The target was a bacterial MaoC-like domain-containing protein.

Target sequence: MLTVDMADLPALVGRDLGYSDWVVIAQDRINGFADATGDHQWIHVDVPRATAALGGTIAHGFLTLSLLAVFSDQTLVVRDAGKGVNYGFNKIRFLAPVPAGSRLRSRQTVDSVEEKGGGWVLTRTVTIEIEGQEKPALLAEWLTAVYP

Starting minibinder sequence: MTVFEQVRKLIDEMLEKGKVDEELAERLLEVVKAAGLKGAFSLFSVLGANDDPVIYDIADYMAKRLPKKLKNVLIFYSQYSGEEELAKRFESN

Predicted structure:
Amino acid sequence: MLTVDMADLPALVGRDLGYSDWVVIAQDRINGFADATGDHQWIHVDVPRATAALGGTIAHGFLTLSLLAVFSDQTLVVRDAGKGVNYGFNKIRFLAPVPAGSRLRSRQTVDSVEEKGGGWVLTRTVTIEIEGQEKPALLAEWLTAVYP
Amino acid sequence: MTVFEQVRKLIDEMLEKGKVDEELAERLLEVVKAAGLKGAFSLFSVLGANDDPVIYDIADYMAKRLPKKLKNVLIFYSQYSGEEELAKRFESN
Repeated sequence: MLTVDMADLPALVGRDLGYSDWVVIAQDRINGFADATGDHQWIHVDVPRATAALGGTIAHGFLTLSLLAVFSDQTLVVRDAGKGVNYGFNKIRFLAPVPAGSRLRSRQTVDSVEEKGGGWVLTRTVTIEIEGQEKPALLAEWLTAVYP
Repeated sequence: MTVFEQVRKLIDEMLEKGKVDEELAERLLEVVKAAGLKGAFSLFSVLGANDDPVIYDIADYMAKRLPKKLKNVLIFYSQYSGEEELAKRFESN
């Protein structure tokens, strides 16, 4: 985990922020996400059917994406930020299914840091890996902002 | 070696040779069949992470010889991931 002050953010351009901790995507988490979103497609929640067809259920792509907040807190902390904002994405690609029980972690690099409206907008490239696999679950170009 | 590591090694050797080598491809087939769905996922993961055109020749070889259940799972993984050409190779054989 890297800790910086806001004044140091521009110096991070090009920096590899490294890996988060691993997060386990168990079936109960998948079921909870299904309940929260209403997406109960059988590939996510019907364990007998998905096991017979696919060898097990898979996590929602949006569940995988939603973990960026947890991964970010484990990767970069801005000491003197008063407020952080999830601005959006330039790009999101869902690259591989995430079987239930998989462990995921992120790797992040800082693409740009731009001053805007009294704060800073960071653009980061994020990959989410699946333990023991080569193809990542997700690739994103993620924009966040920090303000005093 | 894990199933993933065995699959990766065999595919990497064929990529290095620039072609499907029948002995390596048969060993890959045996590893994937023996490991079942875990083998299929590992095969997809390694093929889908490469942009060398030999991966499509490997996919053709495997699609013609894999049990239907494993082939169907590979089609699903490929379609889900936007790997249109891999999906096509598994569907067409």

Every structure and every effect on binding described here was predicted by computation, not measured.

## Candidate 1: Glu30Lys

Glu30Lys, in the binder's helix 2, ranked about the same as the starting sequence, which remained the working design. Neither glutamate nor lysine kept steady contact with the target, which probably explains why reversing the charge mattered so little.

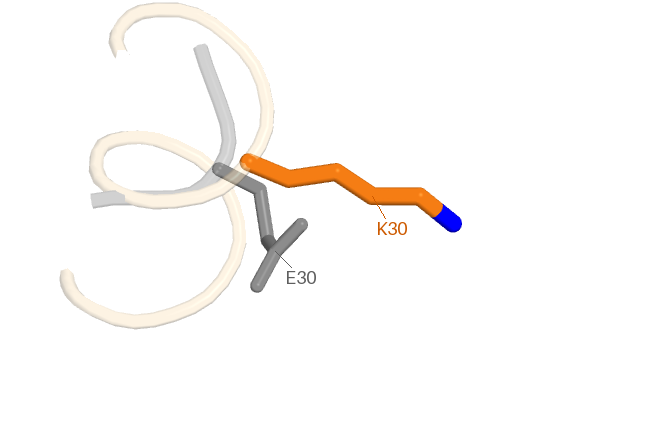
Glu30Lys, with the old side chain in gray and the new in orange; target residues, blue in close-ups, are too distant to appear here. Dashes in these pictures mark polar contacts in a single prediction; the text counts only contacts that most of the models share.

## Candidate 2: Tyr80Glu

Tyr80Glu, in helix 5, was predicted to weaken binding and was dropped. The tyrosine had rested against the target's Ile58 and Pro97, nonpolar residues that would be poor partners for a carboxylate. That mismatch is only a likely explanation, because the edited binder could not be placed reliably on the target.

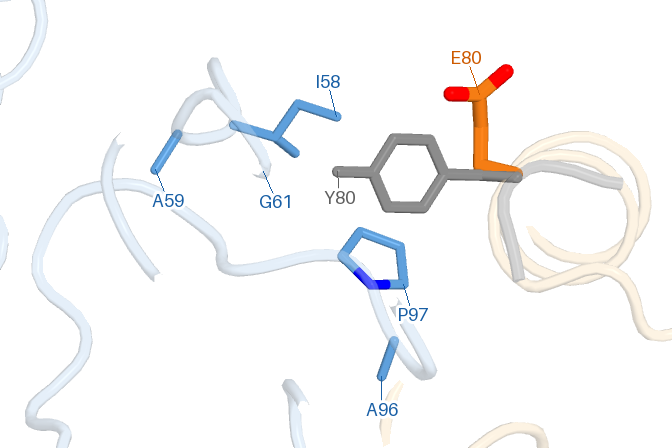
Tyr80Glu, with target residues including Ile58, Ala96 and Pro97.

## Candidate 3: Leu37Tyr and Ser45Arg

With Leu37Tyr and Ser45Arg together in helix 3, the candidate ranked worse than the working design, and neither edit was kept. Leu37 had touched the target's Gly55, while Ser45 had hydrogen-bonded to the target's Gln133 and the backbone of Glu134 and Lys135. A long arginine may not fit where serine sat so close to the backbone, but the new arrangement was too uncertain to interpret, and either edit could have been responsible.

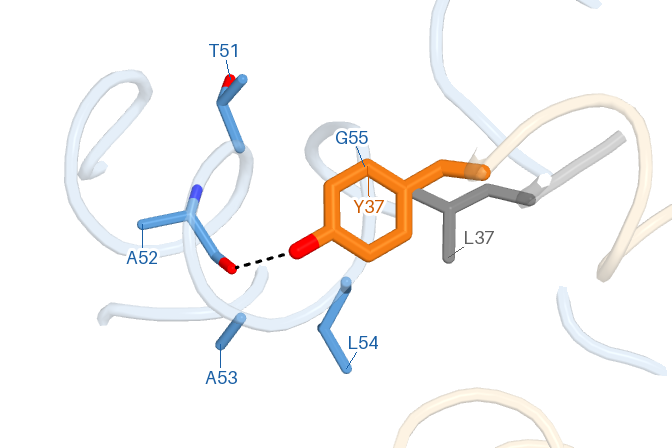
Leu37Tyr beside the target stretch from Thr51 to Gly55.

## Candidate 4: Phe4Asn and Arg8Lys

Phe4Asn and Arg8Lys, both in helix 1, improved the modelled interface and entered the working design. Phe4 had lain against the target's Gly132, Gln133 and Glu134. Asn4 stayed against Gly132 and formed hydrogen bonds to its backbone and to Glu134. At binder position 8, arginine's salt bridge with Glu134 gave way to a simple contact from lysine. A small amide may suit this polar loop better than a phenyl ring, although this candidate alone could not separate the edits.

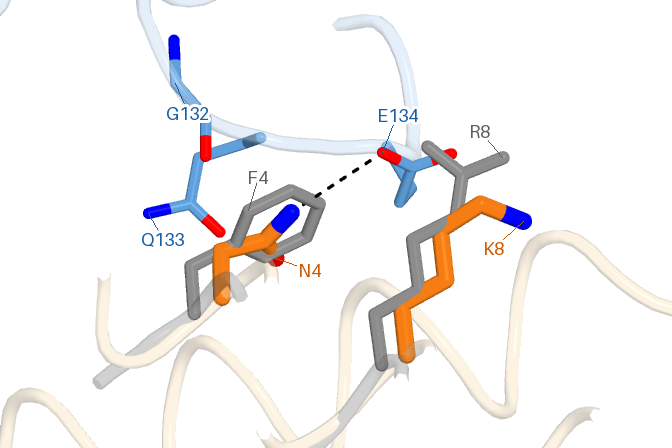
Phe4Asn and Arg8Lys with the target's Gly132, Gln133 and Glu134.

## Candidate 5: Tyr80Ala

The candidate carrying Tyr80Ala in helix 5 was predicted to bind more weakly, so tyrosine stayed. Alanine lost the ring's contacts with the target's Ile58 and Pro97 and only grazed Phe94. Since both a charged and a small neutral replacement fared worse, losing the ring's broad surface was probably a cost common to both.

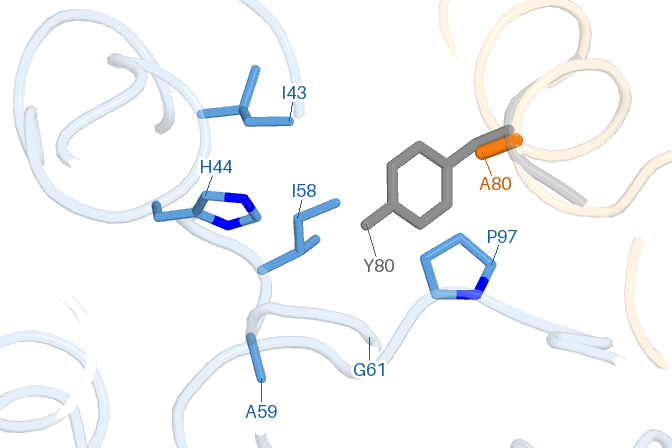
Tyr80Ala, with target residues including Ile43, Ile58 and Pro97.

## Candidate 6: Phe76Tyr

Phe76Tyr, also in helix 5, was computed to be unfavorable and was set aside. Phenylalanine had nestled among the target's Ile43, Leu54 and Ile58, whereas tyrosine kept only Leu54. A hydroxyl is costly to bury without a hydrogen-bond partner, and it may have shifted the ring away from the isoleucines.

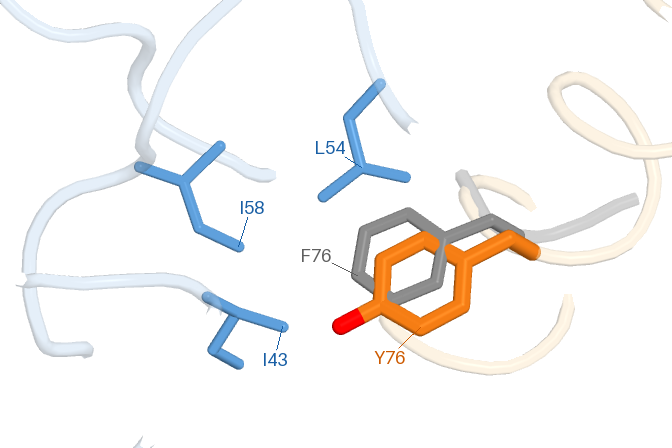
Phe76Tyr with the target's Ile43, Leu54 and Ile58.

## Candidate 7: Ala49Trp

Ala49Trp, in the loop after helix 3, was predicted to strengthen binding and was carried forward. Alanine had reached only the target's Glu134 and Lys135. Tryptophan kept those neighbors and extended to Leu95 and Pro136. The gain plausibly came from the large indole covering nonpolar surface beyond the reach of a methyl group.

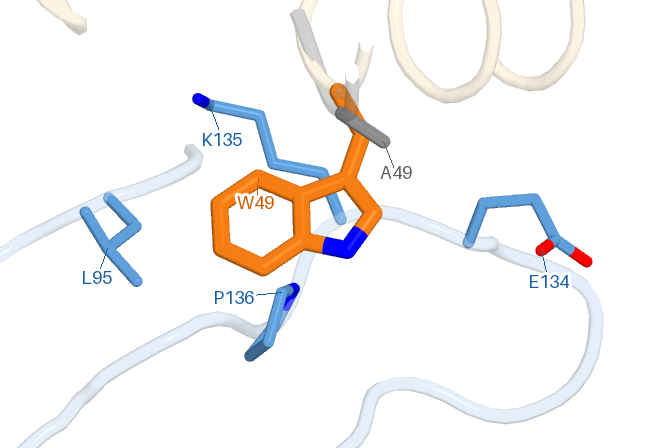
Ala49Trp with the target's Leu95, Glu134, Lys135 and Pro136.

## Candidate 8: Leu37Phe

Leu37Phe, in helix 3, ranked far better and joined Asn4, Lys8 and Trp49 in the working design. Where leucine had met only the target's Gly55, phenylalanine spread across Ala53, Leu54 and Gly55. A flat ring seems well matched to this surface, where a target helix runs into a loop.

Other contacts shifted and may have contributed. The binder's Asn4, Val46 and Tyr80 newly touched the target's Gln133, Glu134 and Ile43, respectively, while Asn4 lost its hydrogen bond to Glu134 and Ser45 no longer leaned on Gln133.

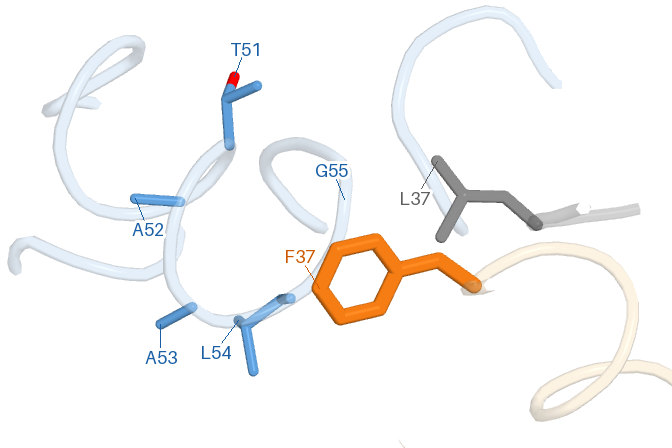
Leu37Phe, with target residues including Ala53, Leu54 and Gly55.

## Candidate 9: Phe44Tyr and Phe76Gln

When Phe44Tyr in helix 3 was paired with Phe76Gln in helix 5, the modelled interface deteriorated sharply, and both were discarded. Tyr44 preserved the contacts with the target's Ala96, Pro97 and Lys135 and added a hydrogen bond to the backbone of Leu95. Gln76, however, kept the target's Leu54 but lost Ile43 and Ile58. The binder's Asn4, Phe37 and Phe41 also parted from the target's Gln133, Ala53 and Pro97, respectively. The resemblance to Phe76Tyr suggests that polarity at position 76 was costly, but neither edit was tested alone.

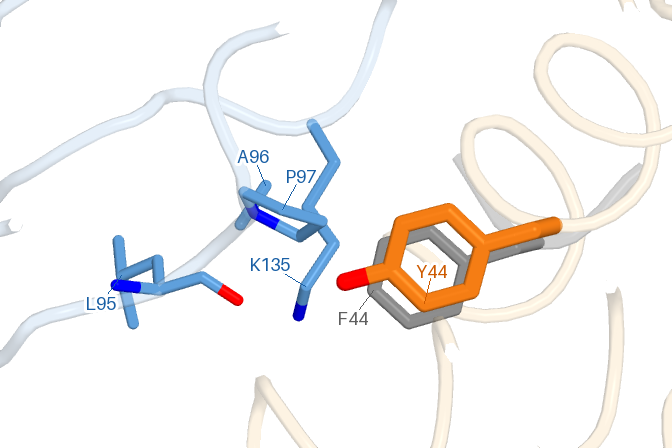
Phe44Tyr with the target's Leu95, Ala96, Pro97 and Lys135.

## Candidate 10: Phe37Arg and Val73Leu

Phe37Arg in helix 3 and Val73Leu in helix 5 were together predicted to weaken binding, leaving the working design unchanged. Arginine touched the target's Gly55 and hydrogen-bonded to its backbone, but gave up Ala53 and Leu54. Binder position 73 met Leu54 with either side chain.

Elsewhere, the binder's Ser45 regained contact and a hydrogen bond with the target's Gln133, but Phe76 and Tyr80 lost the target's Ile43, and Tyr77 lost its hydrogen bond to the Leu54 backbone. Removing the ring, enlarging residue 73, or both may have unsettled helix 5.

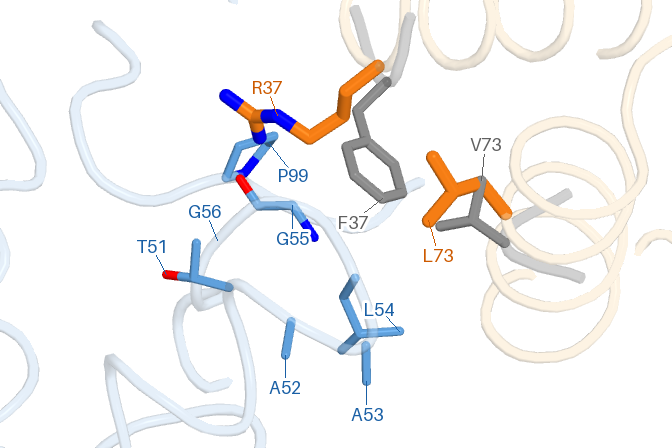
Phe37Arg and Val73Leu, with target residues including Ala53, Leu54, Gly55 and Pro99.

## Candidate 11: Asn4Phe

Asn4Phe, which restored the starting residue in helix 1, ranked worse and was not adopted. In the working design, Asn4 lay against the target's Gly132 and Gln133 and hydrogen-bonded to the latter. Phenylalanine touched both, as well as Glu134, but could not supply that bond. The binder's Lys8 gained a salt bridge with Glu134 and Ser45 gained contacts along the same target loop, while Val46 lost Glu134. This isolated edit supported a preference for asparagine here, probably because of its hydrogen bonding.

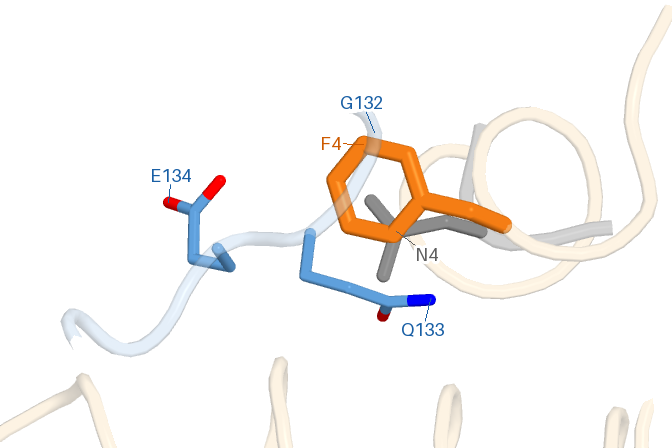
Asn4Phe with the target's Gly132, Gln133 and Glu134.

## Candidate 12: Phe41Gln

Phe41Gln, in helix 3, left predicted binding essentially unchanged, and the working design kept phenylalanine. The ring had contacted the target's Pro97, Pro99 and Gln133, whereas glutamine merely brushed Leu54 and Pro99. The binder's Phe44 also lost Pro97, and Tyr77 lost its hydrogen bond to the Leu54 backbone. Meanwhile, binder Asn4 traded its packing against Gln133 for a hydrogen bond to target Glu134, and binder Ser45 settled against Gln133. The contacts do not clearly explain why the losses cost so little.

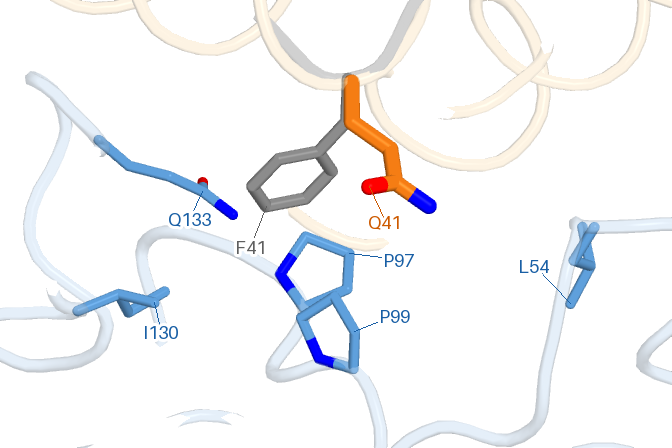
Phe41Gln, with target residues including Leu54, Pro97, Pro99 and Gln133.

## Candidate 13: Phe37Lys

With Phe37Lys in helix 3, the binder was predicted to bind much more weakly, and the edit was rejected. Like arginine, lysine touched the target's Gly55 and hydrogen-bonded to its backbone while losing Ala53 and Leu54. The binder's Phe76 also lost the target's Ile43, although Ser45 gained contact with Gln133. Made alone, this edit suggested that a hydrogen bond from a flexible, charged side chain was a poor exchange for the ring's coverage.

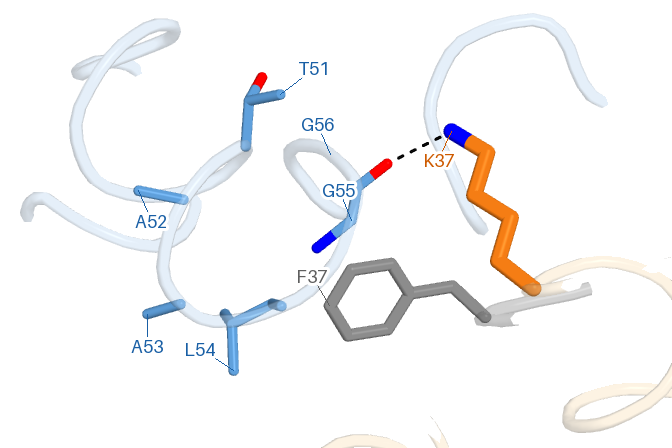
Phe37Lys beside the target stretch from Thr51 to Gly56.

## Candidate 14: Ser42Asp and Ser81Asp

Ser42Asp in helix 3 and Ser81Asp in helix 5 were computed to be strongly unfavorable as a pair, so both serines stayed. Ser42 had only skimmed the target's Gln133, and Asp42 hydrogen-bonded to it. Ser81 had bonded to the backbone of the target's Leu95, whereas Asp81 lay against Leu95 and Ala96 and bonded to the Ala96 backbone. The binder's Ser45 gained a hydrogen bond to Gln133, but Asn4 stopped packing against Gly132 and Gln133.

These contacts hardly account for so large a decline. Partly burying carboxylates may have cost more than the new bonds returned, though each edit's share is unknown.

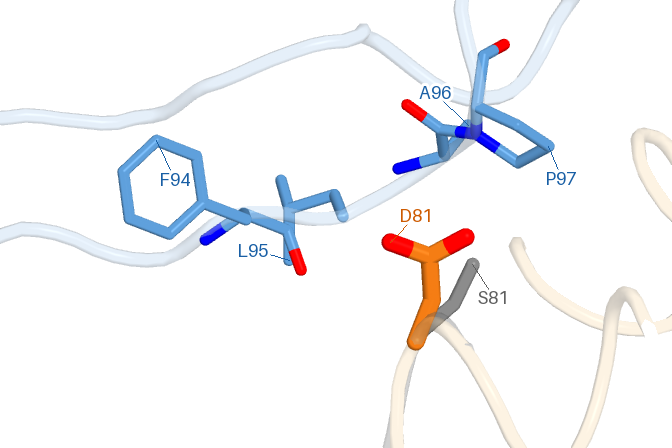
Ser81Asp with the target's Phe94, Leu95, Ala96 and Pro97.

## Candidate 15: Phe37Ser and Gly48Gln

The candidate combining Phe37Ser and Gly48Gln in helix 3 ranked far worse and was not kept. Phe37 had covered the target's Ala53, Leu54 and Gly55, and the backbone of Gly48 had hydrogen-bonded to the target's Lys135. No dependable bound arrangement emerged for the edited binder. Serine is probably too small to replace the ring, and glutamine may have crowded a close approach that glycine allowed, but the effects could not be separated.

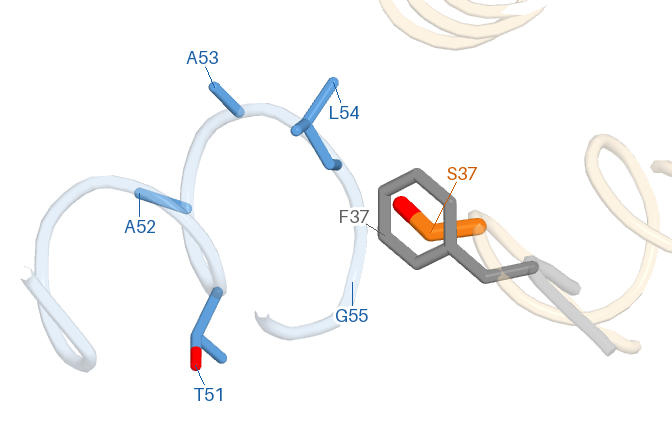
Phe37Ser beside the target stretch from Thr51 to Gly55.

## The resulting design

Candidate 8 was the best overall. It carried Phe4Asn, Arg8Lys, Leu37Phe and Ala49Trp, ranked far better than the start, and had a confidently predicted interface.

Final sequence: MTVNEQVKKLIDEMLEKGKVDEELAERLLEVVKAAGFKGAFSLFSVLGWNDDPVIYDIADYMAKRLPKKLKNVLIFYSQYSGEEELAKRFESN

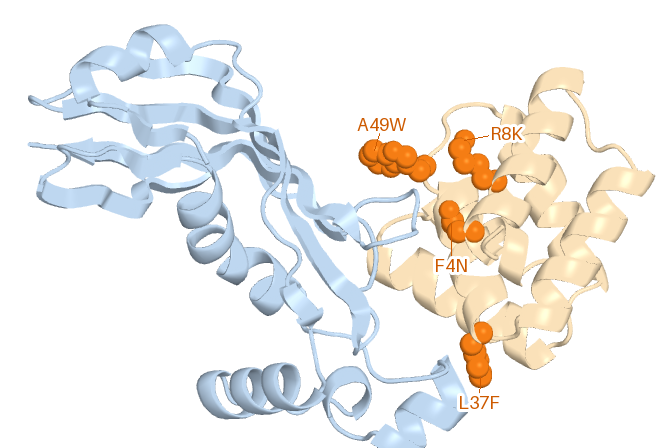
The whole final complex, with the target in pale blue, the binder in pale orange and the side chains that differ from the start as orange spheres.

## What the target wants from a binder

The predictions favored aromatic side chains over the target's nonpolar surfaces: Phe37 across Ala53 to Gly55, Phe76 among Ile43, Leu54 and Ile58, Tyr80 against Ile43, Ile58 and Pro97, and Trp49 reaching Leu95 and Pro136. Not every ring was needed, since binder position 41 tolerated glutamine. Beside the target's Gly132 and Gln133, a small hydrogen-bonding asparagine was favored over phenylalanine at binder position 4.

The modelled interface also included hydrogen bonds from the binder's Ser45, Tyr77 and Ser81 to the target backbone. The target's Lys135 was met by the binder's Phe44 ring, Gly48 backbone and Glu83 salt bridge. None of these binder positions was edited alone, so their individual importance remained uncertain.

The predictions argued against lysine at binder position 37, even an added hydroxyl at 76, and alanine or glutamate at 80. Less directly, paired edits cautioned against tyrosine, arginine or serine at 37, glutamine at 76, long side chains at 45 and 48, and aspartates at 42 and 81. Overall, they favored preserving nonpolar coverage at positions 37, 76 and 80 over trading it for new hydrogen bonds.